The target is the C-terminal domain of a Pseudonocardiaceae protein annotated as allophanate hydrolase, and the binder is a nanobody, a single antibody domain that reaches its target mainly through three loops, CDR1 to CDR3. The chemical problem is a mixed surface. Greasy patches (P15, L16, L19, P75) lie beside polar and charged groups (H18, Q43, K72, E77, H79, E80), so a binder must cover the first without stranding the second. No one has measured any of this at the bench: the structures are computed, and each effect is judged by how favorably a structure prediction model rates the interface.

Target sequence: MTLMFFNGGAMRGEPLHHLLEGAPFVAEAKTAPKYRFYAVGDQCPALYPVSHGGAAVIGEVYDVSLDDLRDKVLPSEPHELELGVVELADGSSAFAMLLRRPYTSHVALRDITDVGDWRAYKASA

Starting nanobody: QVQLQESGGGLVQAGGSLRLSCAASGNIPSDAPMGWYRQAPGKEREFVAAILRGDITNYADSVKGRFTISRDNAKNTVYLQMNSLKPEDTAVYYCASLWGDYWGQGTQVTVSS

Residues are numbered straight along each chain, not by an antibody scheme. In the starting model, the binder's L52 and I56 in CDR2 lie against the target's P75, while R53 between them hydrogen-bonds to the backbone of L74 and E77. In CDR3, L98 covers P15 and L16, and W99 lies over C44, S76, E77 and P78. This design is the incumbent at the outset; each mutant is compared with whichever design holds that place.

The first mutant carries A50N and L52M in CDR2 and L98I in CDR3. A50 only brushes the target's H18, L52 touches K72, P75 and S76, and L98 covers P15 and L16. With A50N, L52M and L98I together, the binder is predicted to hold the target far less firmly. The model settles on no reliable placement, so there are no new contacts to read, and the three effects cannot be separated. One possible contributor is N50, which puts a larger, polar group where a small one sat.

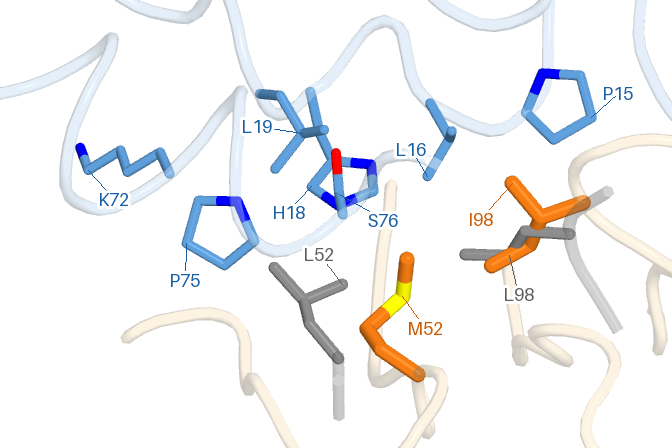
L52M and L98I, with the old side chains in gray, the new ones in orange and the target's P15, L16, H18, L19, K72, P75 and S76 in blue. Throughout, dashed lines are the polar contacts of just the one model drawn; a bond that most other predictions lack is treated as absent in the text.

The next mutant, again built on the starting design, combines N27Y in CDR1, L52E in CDR2 and L98V in CDR3. N27 grazes Q43; L52 and L98 have the contacts just described. The N27Y, L52E, L98V variant is predicted to show much weaker binding than the incumbent. Again no trustworthy pose emerges. E52 could in principle pair with K72, but it probably gives up the greasy contact that leucine makes with P75.

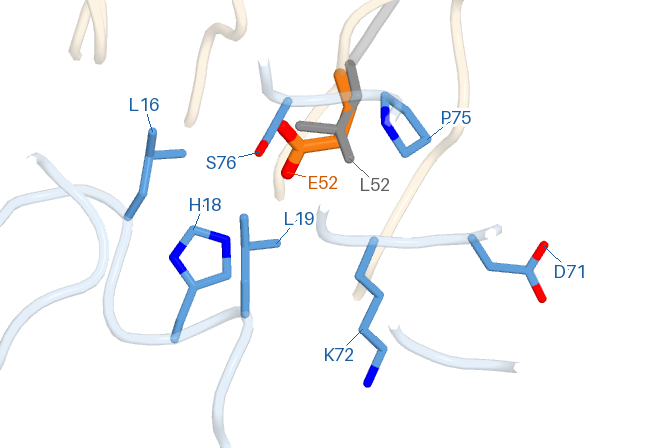
L52E laid onto the earlier design's pose, near the target's L16, H18, L19, D71, K72, P75 and S76.

Now the substitutions are N58Y at the end of CDR2, with L98F and G100T in CDR3. N58 barely reaches L19, D71 and K72, L98 covers P15 and L16, and G100 just touches Q43. If the binder undergoes N58Y, L98F and G100T, its complex with the target is predicted to form more readily. Y58 hydrogen-bonds to H18 and lies against L19 and K72, while F98 spreads over L16, H18, L19 and S76. T100 still only grazes Q43. Elsewhere, D31 and R53 gain hydrogen bonds to H79, though W99 loses C44. The added aromatic surface likely helps, but the trio is untested singly. All three substitutions are carried forward in the new incumbent.

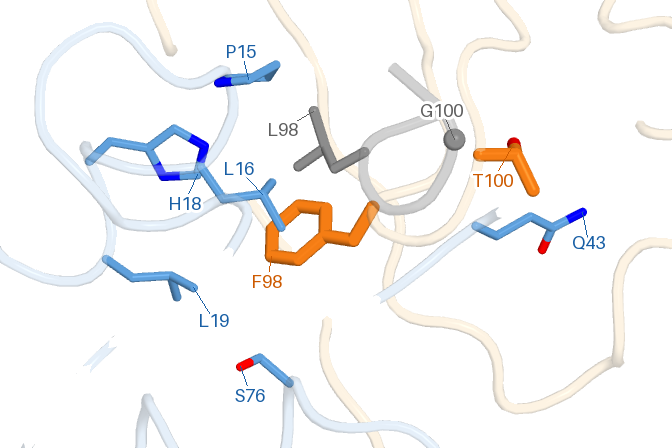
L98F and G100T, beside the target's P15, L16, H18, L19, Q43 and S76.

On that background comes a mutant with L52Y, R53N and I56Y in CDR2 and F98L in CDR3. L52 touches K72 and P75, I56 touches D71 and P75, and F98 has its broad contact. R53 hydrogen-bonds to H79 and to the backbone of L74, P75 and E77. When you put L52Y, R53N, I56Y and F98L into the binder, predicted affinity for the target falls steeply. The pose is too uncertain to show what replaces the old contacts. A fair inference is that N53, shorter and uncharged, cannot do all that arginine did.

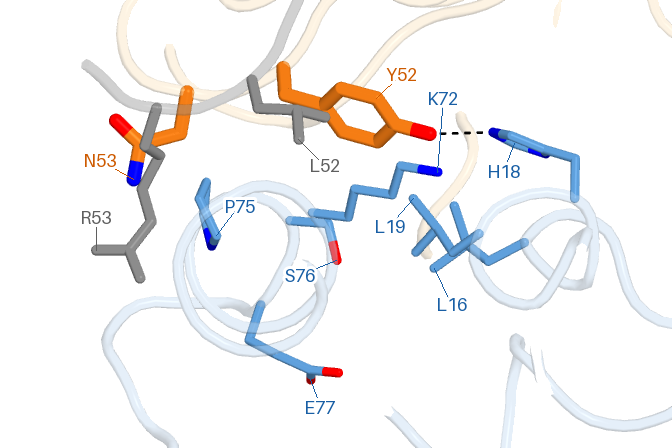
L52Y and R53N, with the target's L16, H18, L19, K72, P75, S76 and E77.

The incumbent is unchanged, and the next set is P33V in CDR1, I56K in CDR2, and F98L and T100A in CDR3. P33 rests on S76, I56 on D71 and P75, F98 on L16, H18, L19 and S76, and T100 grazes Q43. In the P33V, I56K, F98L, T100A variant, the binder's modelled hold on the target is much weaker. No dependable new contacts can be described. F98L may contribute by trading a broad aromatic ring for a smaller side chain, but nothing here isolates it.

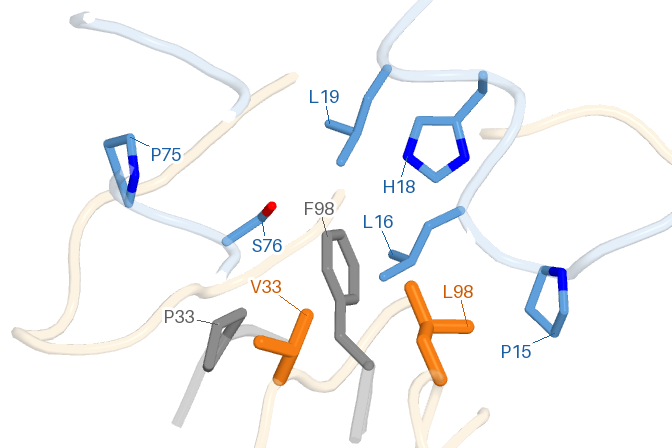
F98L and P33V, facing the target's P15, L16, H18, L19, P75 and S76.

Another mutant of the same incumbent has P29L in CDR1, I56L in CDR2 and S97Y at the start of CDR3. P29 and S97 have no lasting contact with the target; I56 touches D71 and P75. In the P29L, I56L, S97Y variant, predicted recognition of the target is far poorer. The model gives no clear pose, and the old contacts do not explain so large a drop.

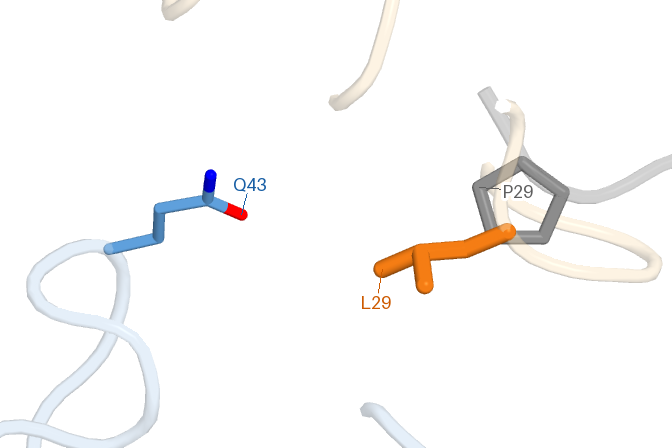
P29L laid onto the earlier design's pose, with the target's Q43.

A single substitution follows: L52K in CDR2, where L52 lies against K72 and P75. With L52K, the binder is expected to hold the target far less firmly. The new contacts cannot be read with confidence, but this time the effect belongs to one residue. The likely reason is charge: K52 brings a second positive group towards K72, where leucine offered a neutral, greasy surface.

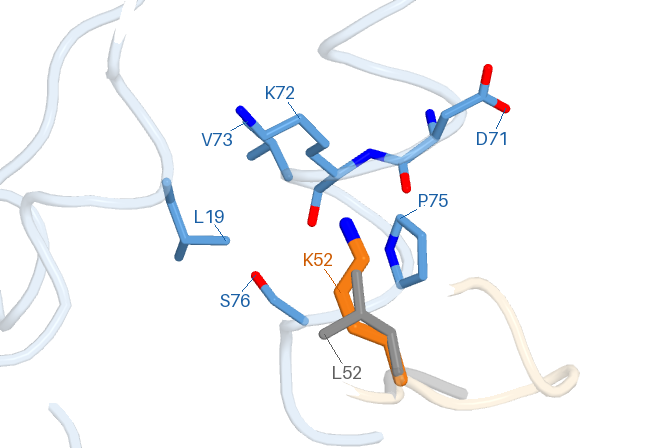
L52K laid onto the earlier design's pose, near the target's L19, D71, K72, V73, P75 and S76.

The next mutant has P29F and D31G in CDR1, and S97Y and D101G in CDR3. D31 hydrogen-bonds to H79, while P29, S97 and D101 make no steady contact. The P29F, D31G, S97Y, D101G variant is predicted to show stronger binding than the incumbent. F29 lies against G41 and Q43, Y97 hydrogen-bonds to Q43 and rests on it, and N27 adds a hydrogen bond from its own backbone to Q43. The bonds from D31 and R53 to H79 disappear. More contact around Q43 probably outweighs them, though the four effects are not separated. All four substitutions join the incumbent.

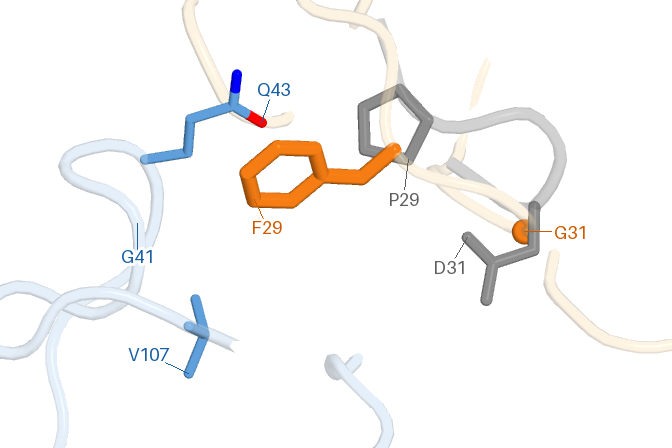
P29F and D31G, with the old binder laid onto the new pose and the target's G41, Q43 and V107 drawn.

I56L is then tried alone in CDR2, where I56 touches P75. If the binder undergoes I56L, its complex with the target is predicted to form about as readily. L56 also rests on P75, as one might expect from a greasy side chain of the same size. The incumbent keeps I56.

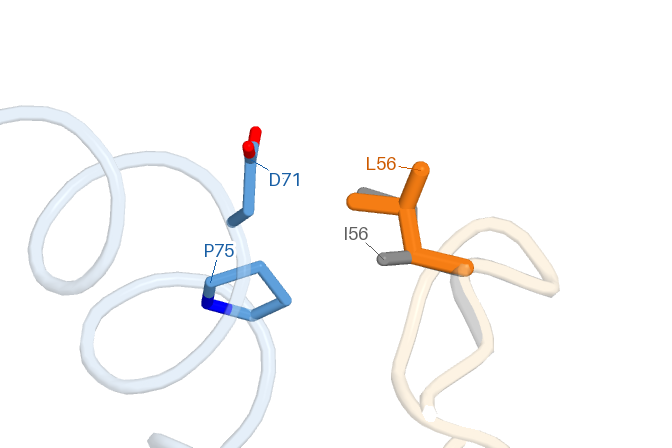
I56L, beside the target's D71 and P75.

Three CDR3 substitutions come next: F98L, T100A and G101D. F98 covers L16 and H18, T100 rests on Q43, and G101 barely meets P15. When you put F98L, T100A and G101D into the binder, modelled affinity for the target falls sharply. L98 shifts to P15 and L16 and leaves H18, A100 keeps Q43, and D101 now lies against P15. The loss of aromatic surface over H18 is a plausible cause, but not an isolated one.

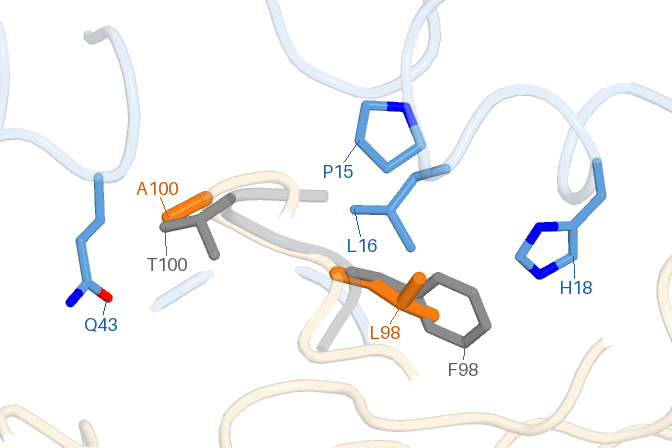
F98L and T100A, with the target's P15, L16, H18 and Q43.

The same incumbent now receives Y58H in CDR2 and Y97S, F98L and G101D in CDR3. Y58 hydrogen-bonds to H18 and to the backbone of L19, and also covers K72. Y97 hydrogen-bonds to Q43 and rests on it, F98 covers L16 and H18, and G101 grazes P15. In the Y58H, Y97S, F98L, G101D variant, the binder's predicted hold on the target is far weaker. H58 keeps K72 and hydrogen-bonds to the backbone of D71, but loses H18 and L19; S97 touches nothing steadily, and L98 rests on P15 and L16. D101 gains a salt bridge with K122, apparently too little to offset the lost tyrosine and phenylalanine contacts.

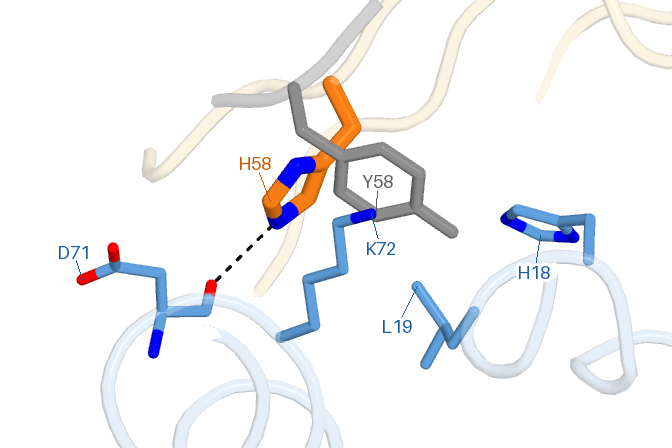
Y58H, near the target's H18, L19, D71 and K72.

In CDR1, F29R replaces the phenylalanine that lies against G41 and Q43. In the F29R variant, predicted recognition of the target is better. R29 still rests on Q43, lets go of G41, and forms a salt bridge with E80. That pairing of opposite charges is the likely gain, and since the substitution stands alone, the improvement is its own. R29 enters the incumbent.

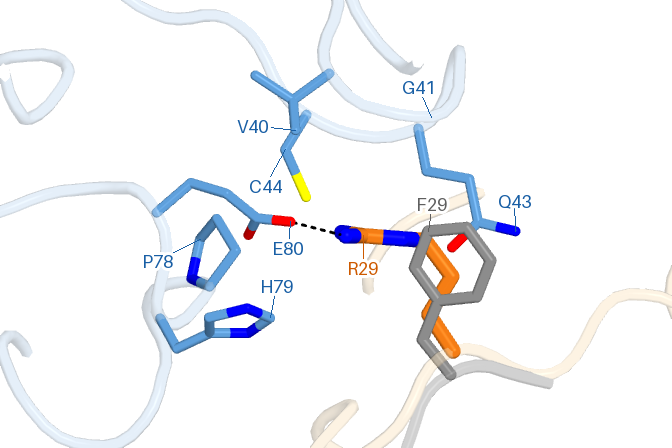
F29R, with the target's V40, G41, Q43, C44, P78, H79 and E80.

Y58E is next, also alone, at the CDR2 tyrosine that hydrogen-bonds to H18 and covers H18, L19 and K72. With Y58E, the binder is predicted to hold the target far less firmly. E58 touches only K72. P33 gains S76 and Y37 gains a hydrogen bond to H18, yet neither makes up the difference. A favorable charge near K72 seems a poor exchange for the aromatic ring's wider contact.

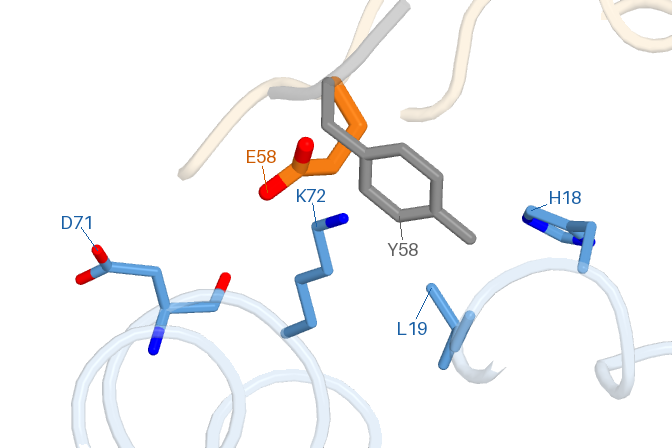
Y58E, beside the target's H18, L19, D71 and K72.

The following mutant combines P33I in CDR1, A50G and I56F in CDR2, and F98Y in CDR3. P33 touches L16, A50 grazes H18, I56 rests on P75, and F98 covers L16 and H18. The P33I, A50G, I56F, F98Y variant is predicted to show much weaker binding than the incumbent. Its pose is unreliable. Y98 keeps an aromatic ring but adds a polar hydroxyl near greasy L16, which may hurt; the other three changes remain possible causes.

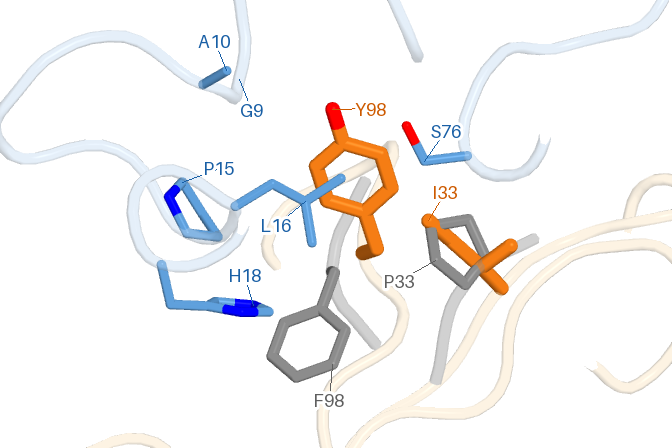
F98Y and P33I, with the target's G9, A10, P15, L16, H18 and S76.

F98I tests the same CDR3 position alone, where F98 covers L16 and H18. If the binder undergoes F98I, its complex with the target is expected to form less readily, a plain loss rather than a collapse. I98 rests on P15 and L16 but no longer on H18, even as P33 gains S76 and Y37 hydrogen-bonds to H18. Isoleucine is greasy too, so the missing aromatic surface is the likelier reason.

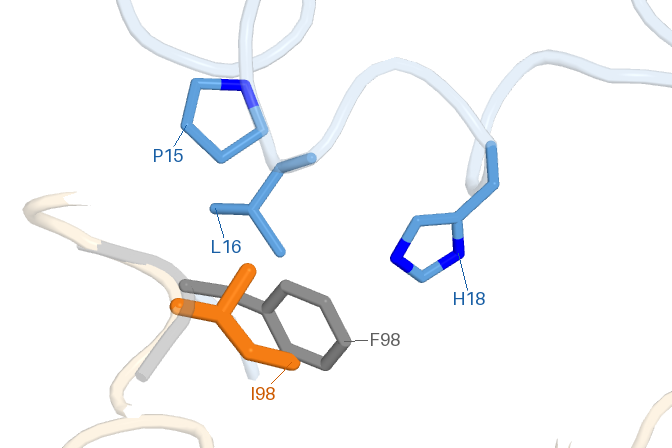
F98I, near the target's P15, L16 and H18.

R29P in CDR1, Y58H in CDR2 and Y97S in CDR3 are now combined. R29 rests on Q43 and pairs with E80, Y58 holds H18, L19 and K72, and Y97 hydrogen-bonds to Q43. When you put R29P, Y58H and Y97S into the binder, predicted affinity for the target drops steeply. No firm pose shows the replacements, but proline cannot supply the charge that pairs with E80. The shares of the three changes stay unknown.

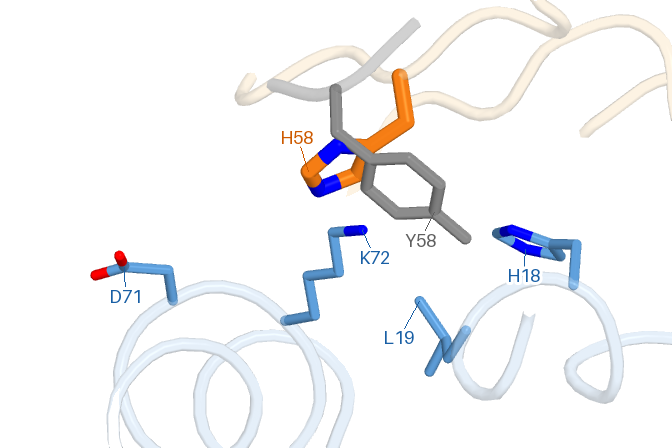
Y58H, with the target's H18, L19, D71 and K72.

The incumbent after F29R therefore remains the overall best, and it is predicted to be far better than the starting design. It differs by P29R, D31G, N58Y, S97Y, L98F, G100T and D101G.

Final nanobody: QVQLQESGGGLVQAGGSLRLSCAASGNIRSGAPMGWYRQAPGKEREFVAAILRGDITYYADSVKGRFTISRDNAKNTVYLQMNSLKPEDTAVYYCAYFWTGYWGQGTQVTVSS

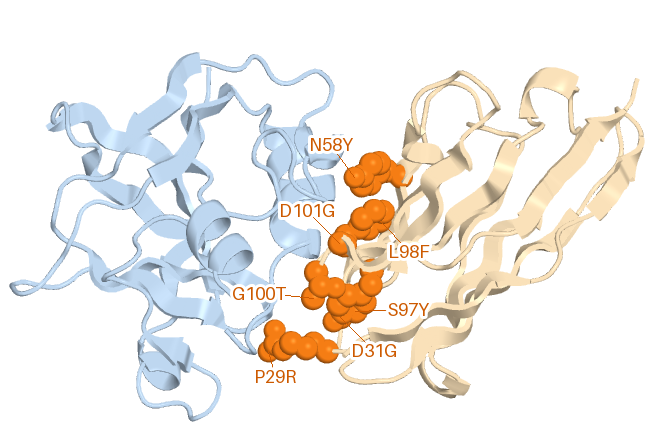
The whole final complex, with the target in pale blue, the binder in pale orange and the side chains that differ from the start as orange spheres.

For this target, the predictions favor a greasy core with polar contacts around it. Position 52 wants leucine beside K72 and P75: lysine alone is costly, and methionine, glutamate and tyrosine appear only in losing combinations. Position 98 wants phenylalanine over L16 and H18; isoleucine alone is worse, while leucine and tyrosine lose in company. Position 58 favors tyrosine, which reaches H18, L19 and K72; glutamate alone fails badly, and histidine fails in both combinations that include it.

At the edge, position 29 favors arginine, which can pair with E80. Y97 suits Q43, but it arrived in a winning group and also featured in a losing one, so its own value is uncertain. Position 56 accepts isoleucine or leucine against P75; lysine, tyrosine and phenylalanine there were seen only in losing groups. R53 and W99 supply many of the modelled contacts around L74 to P78, and are best kept, although R53 was changed only in company and W99 never. Above all, avoid giving up broad greasy or aromatic contact for a single new charge: near K72, neither K52 nor E58 repays the loss.